The target is the FeoA domain from Bacillota, and the binder is an antibody Fv. In the starting design, the VH and VL loops settle over a patch of the target made of two helices and the neighboring strands and loops. Every structure and every change in binding described here comes from computation, not experiment.

Target: MNVAQAKVGVSYIVNKINLTGALERRLEMLGMTSGVKLEVLNKKNHGAVILKVRGTRFAVGREIAEAIEIGGNKDE

Starting design: VH: EVQLQESGAELMKPGASVKISCKATGYTFTSFLIEWIKQRPGHSLEWIGEINPKTGKTYYNEKVKGKVTFTADASSNTAYMQLSSLTSEDSAVYYCARFLFDSAYWGQGTTLTVSS VL: DIELTQSPATLSVTPGDSVSLSCRASQSVGNVLHWYQQKSHESPRLLIKYASSRASGIPSRFSGSGSGTDFTLSINSVETEDFGVYFCQQAYSDVITFGGGTKLDIK

Predicted structure:
């Protein structure tokens, strides 16, 4: 499943990021890599998703959200 | 609050080199990329490239290959852009910036004037 | 590189007028298109992110729309503080690019 399909108020584990270039570089700076926990804080009508990773809150658009593959809840 | 403070205006002769600084405050310097943008008078914004201040890894716009060099000093929270072999085409305002997906912070700009 | 073409180049209006500014991309950028305002002698200010979401502190008279290649910034009831240049930016591809700008002049 991907971040665009995620439920608000739920935390997930990042499985894979299907982005290249500037978008990938920005995600890597936030520590958005495989195995990292993210929280889905809110979703907007146009597909934007508000995320929290390692204490940093930011919004991503639909194309970015669709490119972030996530796993179900894991306790680790 | 996040702030990017650039070095002051520069007046340079053709053929010289110049180094523009960008000091970051209000956040963890090594956790975000620093972008560099050029704006010639009456022209739009041109992305020059970026540096990862933690690793020193850089990515340059192909159009400026060989013209610019980025460095960063984590101990002083400062990023640098060096321009070499200056020409009148390098006369511009140069911004450093921190782009995150849903926010952007810009330095105040450094005016570079290259004249004979 | 993805080219962004803005139109018109200059738009002269009276306060209270409503306007629309166009940005067209040479290939799809999805919704990864942002709008900036730049006033004389200032650095750019983020207005609209992801084609349609206002940045923090931006008045509701600013709105954005579009996806793919065609994008519009709308300003309802222009105020005197709105004069300046407006740029679109794509951050979809490896190379970040900006449009040529639309200058909004107050009559």
């Amino acid at each position: 499943m991907n971040v665009a399909q995620a439920k608000v108020g739920v935390s997930y584990i990042v499985n894979k990021i299907n982005l290249t270039g500037a978008l990938e570089r920005r995600l890597e700076m936030l520590g958005m890599t495989s195995g990292v926990k993210l929280e889905v804080l809110n979703k907007k009508n146009h597909g934007a998703v508000i995320l929290k990773v390692r204490g940093t809150r930011f919004a991503v658009g639909r194309e970015i959200a669709e490119a972030i593959e996530i796993g179900g809840n894991k306790d680790e | 609050e996040v702030q990017l403070q650039e070095s002051g205006a520069e007046l340079m002769k053709p053929g010289a080199s110049v180094k523009i600084s960008c000091k970051a405050t209000g956040y963890t310097f090594t956790s975000f990329l620093i972008e560099w943008i050029k704006q010639r008078p009456g022209h739009s914004l041109e992305w020059i490239g970026e540096i990862n201040p933690k690793t020193g890894k850089t990515y340059y716009n192909e159009k400026v290959k060989g013209k610019v060099t980025f460095t960063a000093d984590a101990s002083s929270n400062t990023a640098y852009m060096q321009l070499s072999s200056l020409t009148s085409e390098d006369s511009a305002v140069y911004y450093c910036a921190r782009f995150l997906f849903d926010s952007a912070y810009w330095g105040q700009g450094t005016t570079l004037t290259v004249s004979s | 590189d993805i080219e962004l073409t803005q139109s018109p180049a200059t738009l002269s209006v009276t306060p209270g007028d409503s306007v629309s500014l166009s940005c067209r991309a040479s290939q799809s950028v999805g919704n990864v298109l942002h709008w900036y305002q730049q006033k004389s002698h200032e650095s750019p200010r983020l207005l609209i992110k992801y084609a349609s979401s206002r940045a923090s502190g931006i008045p509701s008279r600013f709105s954005g729309s579009g996806s793919g290649t065609d994008f519009t910034l709308s300003i309802n009831s222009v105020e005197t503080e709105d004069f300046g240049v407006y740029f679109c930016q794509q951050a979809y591809s490896d190379v970040i690019t900006f449009g040529g700008g639309t200058k909004l002049d107050i009559k």

Residues are numbered sequentially along each chain, not by an antibody scheme. VH Phe101, in CDR-H3, nestles among the target's Leu23, Arg26, Leu27, Leu30, Phe58, Val60 and Ile64. To one side, VH Glu50 forms a salt bridge with target Arg25. To the other, VL Tyr50 lies against target Val60, Gly61 and Ile64.

## Mutant 1: VH positions 59 and 101

VH Tyr59, in CDR-H2, rests on target Arg25, while VH Phe101 sits in the largely hydrophobic cluster. What happens with p.Tyr59Pro and p.Phe101Met together?

Prediction: Computed binding goes down, and the starting design remains the running best. The mutant cannot be placed reliably on the target, so its contacts are unknown. Proline may strain its loop and methionine may fill the cluster less well than a ring, but the two effects cannot be separated.

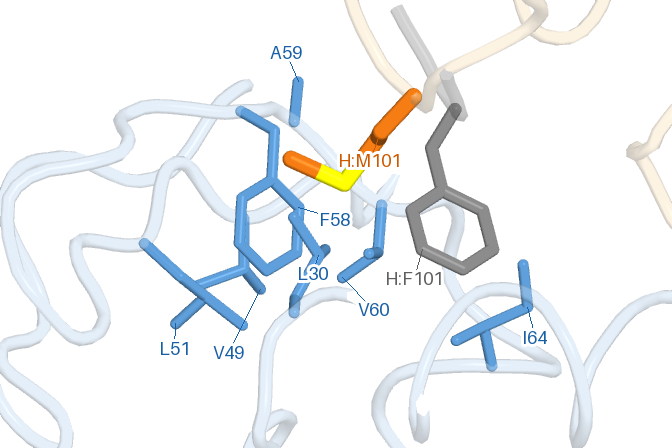
VH p.Phe101Met, laid onto the earlier design's pose near target Leu30, Phe58, Val60 and Ile64, with the old side chain gray, the new one orange and target residues blue. The close-ups each come from a single predicted structure, whose polar contacts are dashed; a bond that most other predictions lack is treated as absent in the text.

## Mutant 2: VL position 92

VL Tyr92, in CDR-L3, only grazes target Leu23. What does p.Tyr92Thr do?

Prediction: The mutant is expected to be a stronger binder and becomes the running best. Threonine just brushes target Thr20 and Leu23, but neighboring VL Ser93 gains a backbone-to-backbone hydrogen bond with target Ala22. The smaller side chain may let the loop settle against the helix.

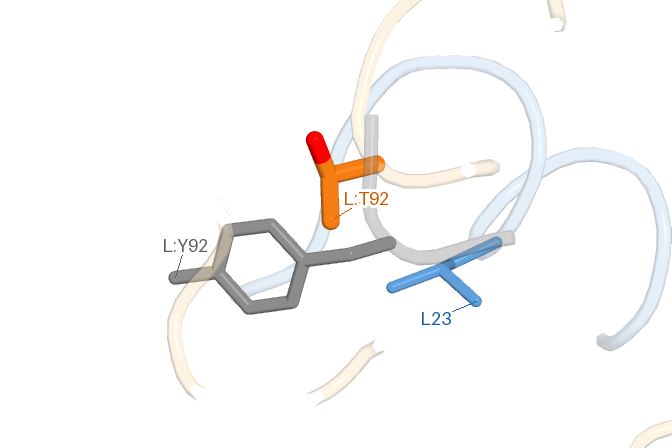
VL p.Tyr92Thr beside target Leu23.

## Mutant 3: VL position 94

In the running best, VL Asp94 of CDR-L3 holds target Arg25 with a salt bridge and a backbone hydrogen bond. How does p.Asp94Ser fare?

Prediction: The substitution is predicted to be tolerated, with no clear gain, and is not kept. Serine loses the salt bridge but retains the backbone bond, suggesting that this charge adds little.

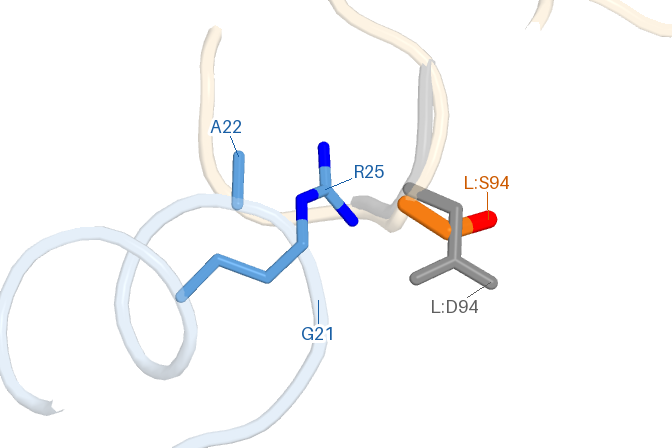
VL p.Asp94Ser with target Gly21, Ala22 and Arg25.

## Mutant 4: VH position 31

VH Ser31, in CDR-H1, makes only glancing contact with target Met29 and Leu30. What comes of p.Ser31Val?

Prediction: Computed binding stays about level, so serine remains. Valine reaches target Thr56 and VH Phe32 meets target Leu30, while VH Asp102 loses its hydrogen bond to the backbone of target Ala59. These changes may cancel out.

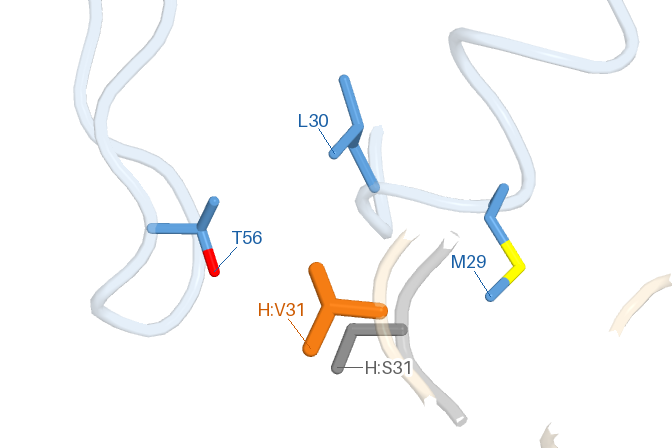
VH p.Ser31Val with target Met29, Leu30 and Thr56.

## Mutant 5: VL position 91

VL Ala91, in CDR-L3, lies at the edge of contact with target Ala22, Leu23 and Arg26. What is the effect of p.Ala91Ile?

Prediction: The modelled interaction gets stronger, giving a new running best. Isoleucine presses against target Leu23 and forms a backbone hydrogen bond with it. VH Glu50 gains a salt bridge to target Arg26, while VL Asp94 loses its bridge to target Arg25. The larger hydrophobic side chain probably fills space that alanine leaves empty.

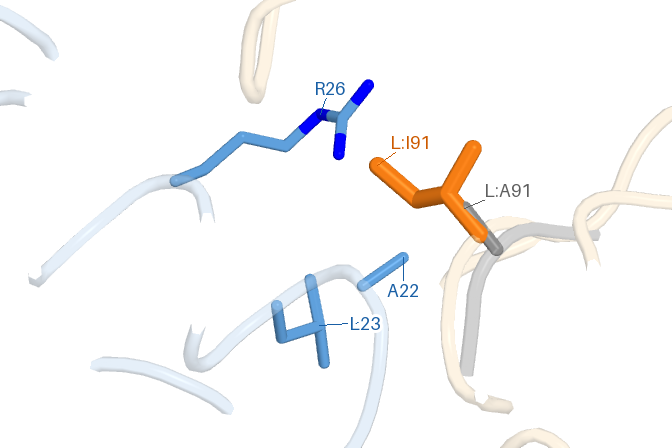
VL p.Ala91Ile with target Ala22, Leu23 and Arg26.

## Mutant 6: VH position 50

VH Glu50, in CDR-H2, now forms salt bridges with both target Arg25 and Arg26. How does the design respond to p.Glu50Met?

Prediction: This is expected to be a much weaker binder, and glutamate stays. Methionine lies against target Arg25, Arg26 and Met29 but cannot balance the arginines' charge. The pose shifts, rearranging several VH contacts and breaking the hydrogen bond from the VH Phe99 backbone to target Arg26. The acid appears to anchor the Fv on this helix.

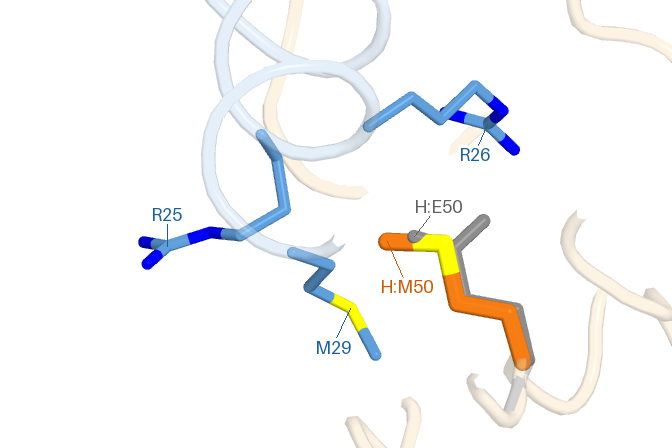
VH p.Glu50Met with target Arg25, Arg26 and Met29, the old binder laid onto the new pose.

## Mutant 7: VH position 33

VH Leu33, in CDR-H1, leans on target Arg25, Arg26 and Met29. What follows from p.Leu33Arg?

Prediction: The substitution is predicted to be damaging and is dropped. The new arginine makes a salt bridge with target Glu28 and a hydrogen bond to the backbone of target Arg25. However, it also brings positive charge close to both target arginines, and that repulsion probably outweighs the new bonds.

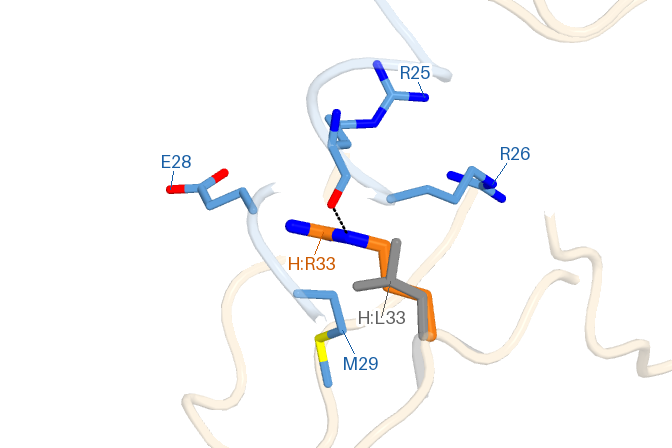
VH p.Leu33Arg with target Arg25, Arg26, Glu28 and Met29.

## Mutant 8: VL position 92

VL Thr92 sits against target Leu23 in the running best. Does p.Thr92Ile make a difference?

Prediction: The modelled interaction is essentially unchanged, and threonine is retained. Isoleucine contacts the same leucine. Both residues are branched close to the backbone and smaller than the original tyrosine, so shape may matter more here than polarity.

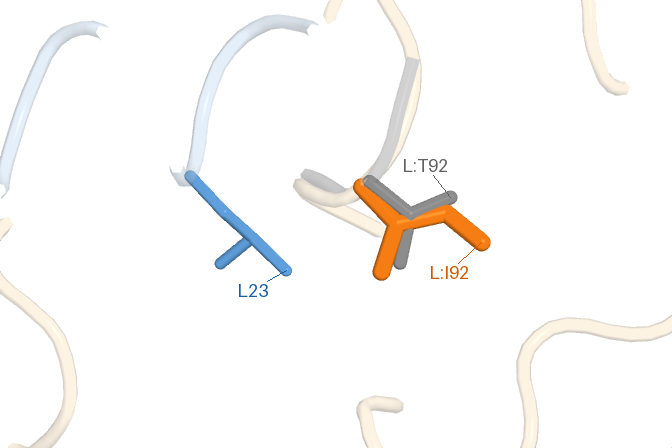
VL p.Thr92Ile beside target Leu23.

## Mutant 9: VH position 59

VH Tyr59 still rests on target Arg25. What does p.Tyr59Gln do?

Prediction: Computed binding drops, so the running best stands. Glutamine also lies against target Arg25, while VH Phe32 picks up target Thr56 and VL Asp94 regains its salt bridge. An aromatic ring can be a good partner for arginine, but these contacts do not clearly explain the decline.

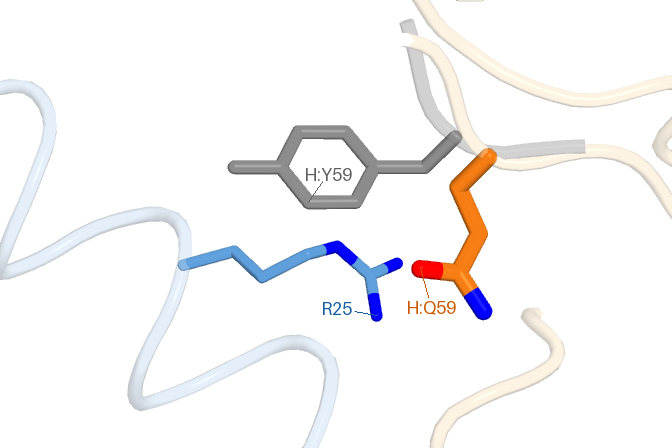
VH p.Tyr59Gln beside target Arg25.

## Mutant 10: VL positions 30 and 93

VL Gly30, in CDR-L1, scarcely reaches target Glu63, and VL Ser93 bonds backbone to backbone with target Ala22. What happens when p.Gly30Trp and p.Ser93Gly are combined?

Prediction: The pair is predicted to be advantageous, and both enter the running best. Tryptophan spreads over target Leu19, Glu63 and Ile64, while glycine preserves the backbone bond. VH Phe32 and Leu100 also gain contact with target Thr56 and Phe58, respectively. Covering more hydrophobic surface is a plausible reason, but neither substitution is tested alone, so the credit belongs to the pair.

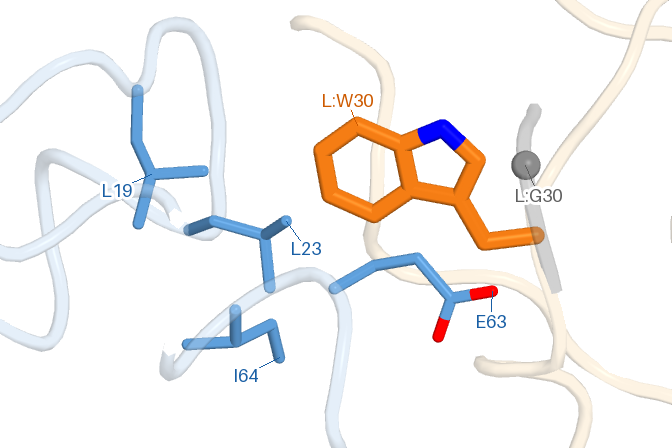
VL p.Gly30Trp with target Leu19, Leu23, Glu63 and Ile64.

## Mutant 11: VH position 31

VH Ser31 continues to skim target Met29 and Leu30. How does p.Ser31Ile fare?

Prediction: Computed binding hardly moves, and the substitution is left behind. Isoleucine makes only faint contact with target Met29, Leu30 and Thr56. Taken with the valine result, this suggests a rim position where extra hydrophobic bulk earns little.

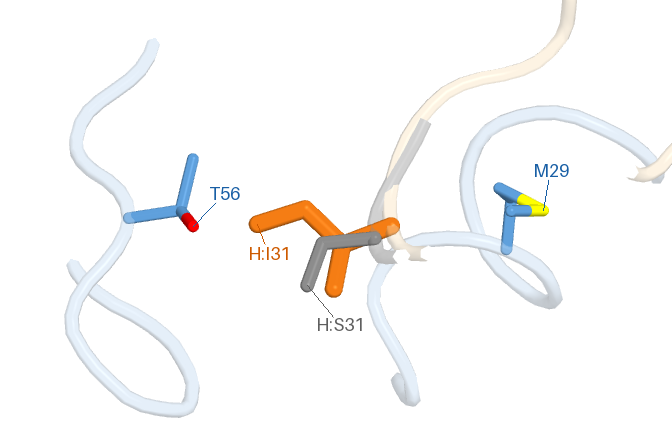
VH p.Ser31Ile with target Met29 and Thr56.

## Mutant 12: VL position 96

VL Ile96, in CDR-L3, is tucked against target Ala22. What is the effect of p.Ile96Glu?

Prediction: The modelled interaction gets weaker, so isoleucine stays. Glutamate keeps the alanine contact and forms a salt bridge with target Arg26, but VH Glu35 and Glu50 both lose theirs to that residue. The added acid seems to compete with existing partners, and it also makes a hydrophobic contact more polar.

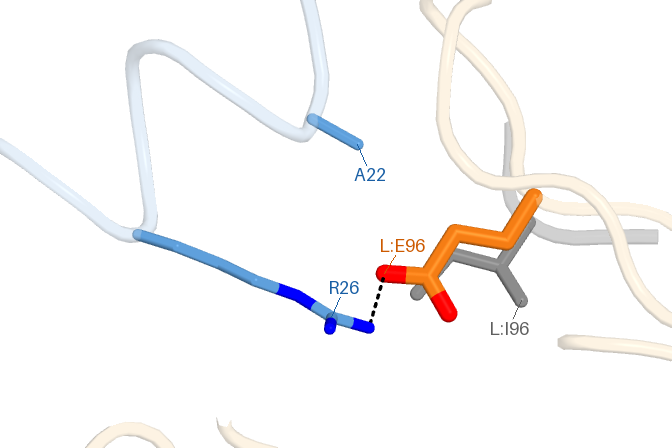
VL p.Ile96Glu with target Ala22 and Arg26.

## Mutant 13: VL position 50

VL Tyr50, in CDR-L2, covers target Val60, Gly61 and Ile64 and hydrogen-bonds to the backbone of target Ala59. What comes of p.Tyr50Pro?

Prediction: The mutant is expected to be a weaker binder and is set aside. Proline makes no consistent contact with the target, and VH Leu100 and Asp102 lose their hold on target Phe58. Small gains elsewhere apparently cannot replace the tyrosine's broad ring and hydrogen bond.

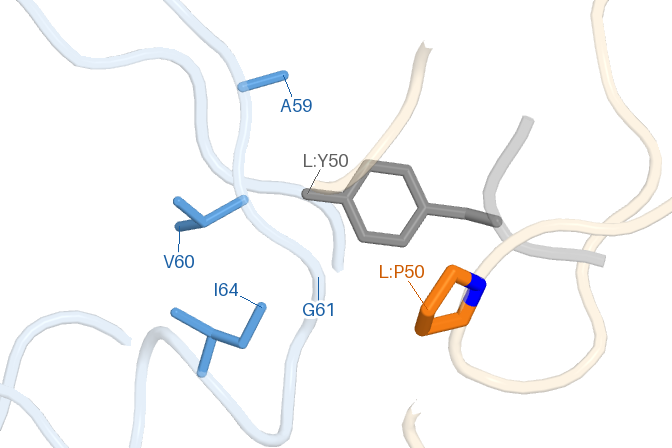
VL p.Tyr50Pro with target Ala59, Val60, Gly61 and Ile64.

## Mutant 14: VL position 94

VL Asp94 now engages target Arg25 only through its own backbone. What does p.Asp94Ser do in this setting?

Prediction: The substitution is again predicted to be tolerated, and the running best is unchanged. Serine makes the same hydrogen bond, as one would expect of a contact that does not use the side chain.

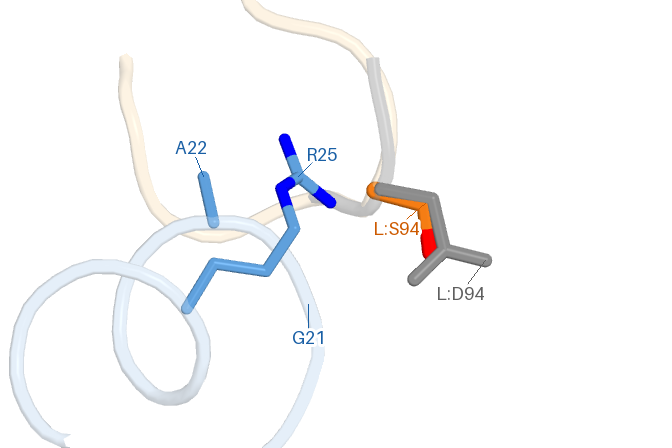
VL p.Asp94Ser with target Gly21, Ala22 and Arg25.

## Mutant 15: VL position 96

VL Ile96 remains in contact with target Ala22. How does the design respond to p.Ile96Asn?

Prediction: Computed binding goes down sharply, and the mutant is discarded. Asparagine hardly reaches target Ala22 or Arg26, and VL Tyr50 loses contact with target Ile64. Both polar replacements fall short, which points to a need for hydrophobic bulk here. Glutamate may suffer less because it keeps the alanine contact and pairs with the arginine.

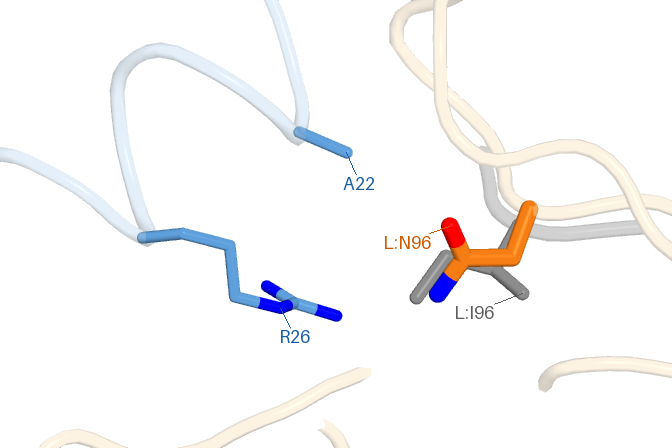
VL p.Ile96Asn with target Ala22 and Arg26.

## Mutant 16: VH position 59

VH Tyr59 lies on target Arg25 as before, but VL now carries Trp30 and Gly93. What does p.Tyr59Gln do here?

Prediction: The modelled interaction holds about steady, and tyrosine is kept. Glutamine maintains the contact with target Arg25. Since the same substitution lowers computed binding in mutant 9, any preference for the ring seems to depend on the rest of the design.

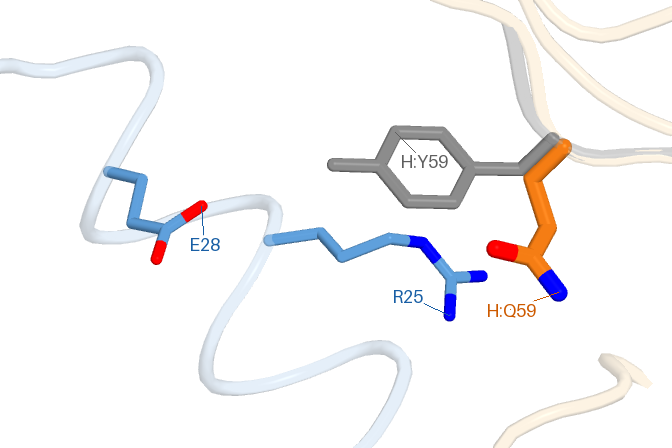
VH p.Tyr59Gln with target Arg25 and Glu28.

## What this target wants

The best design overall is mutant 10, which carries VL p.Gly30Trp, p.Ala91Ile, p.Tyr92Thr and p.Ser93Gly with VH unchanged. Its interface is modelled with confidence, and it is expected to be a much stronger binder than the starting design.

Final design: VH: EVQLQESGAELMKPGASVKISCKATGYTFTSFLIEWIKQRPGHSLEWIGEINPKTGKTYYNEKVKGKVTFTADASSNTAYMQLSSLTSEDSAVYYCARFLFDSAYWGQGTTLTVSS VL: DIELTQSPATLSVTPGDSVSLSCRASQSVWNVLHWYQQKSHESPRLLIKYASSRASGIPSRFSGSGSGTDFTLSINSVETEDFGVYFCQQITGDVITFGGGTKLDIK

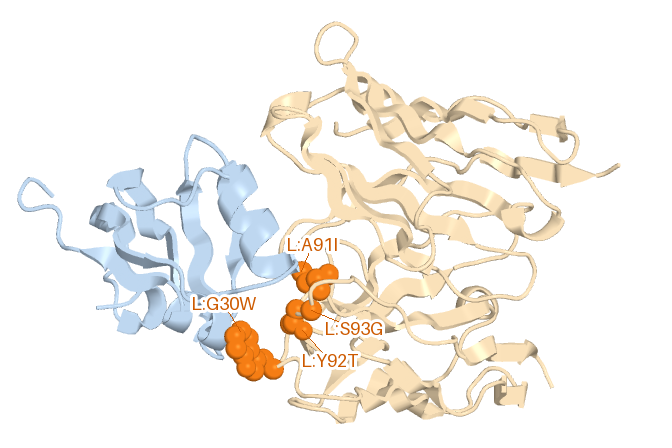
The whole final complex, with the target pale blue, the binder pale orange and side chains that differ from the start shown as orange spheres.

The predictions favor acidic partners for target Arg25 and Arg26. VH Glu50 pairs with both and VH Glu35 joins it at Arg26, while an uncharged leucine at VH 33 lies alongside.

They also favor hydrophobic cover from target Ala22 and Leu23 across to Phe58, Val60 and Ile64. That means isoleucine at VL 91 and 96, a branched residue such as threonine or isoleucine at VL 92, and tyrosine at VL 50. VH Phe101 sits at the center and VL Trp30 extends the edge, although neither is tested alone. VH 31 and VL 94 accept the alternatives tried, and VH 59 accepts glutamine in one setting only.

The changes to avoid, by these predictions, are removing the acid at VH 50, bringing positive charge near the target's arginines, putting a polar residue at VL 96, and replacing VL Tyr50 with proline. A new salt bridge does not ensure stronger computed binding when it comes with repulsion or displaces existing partners.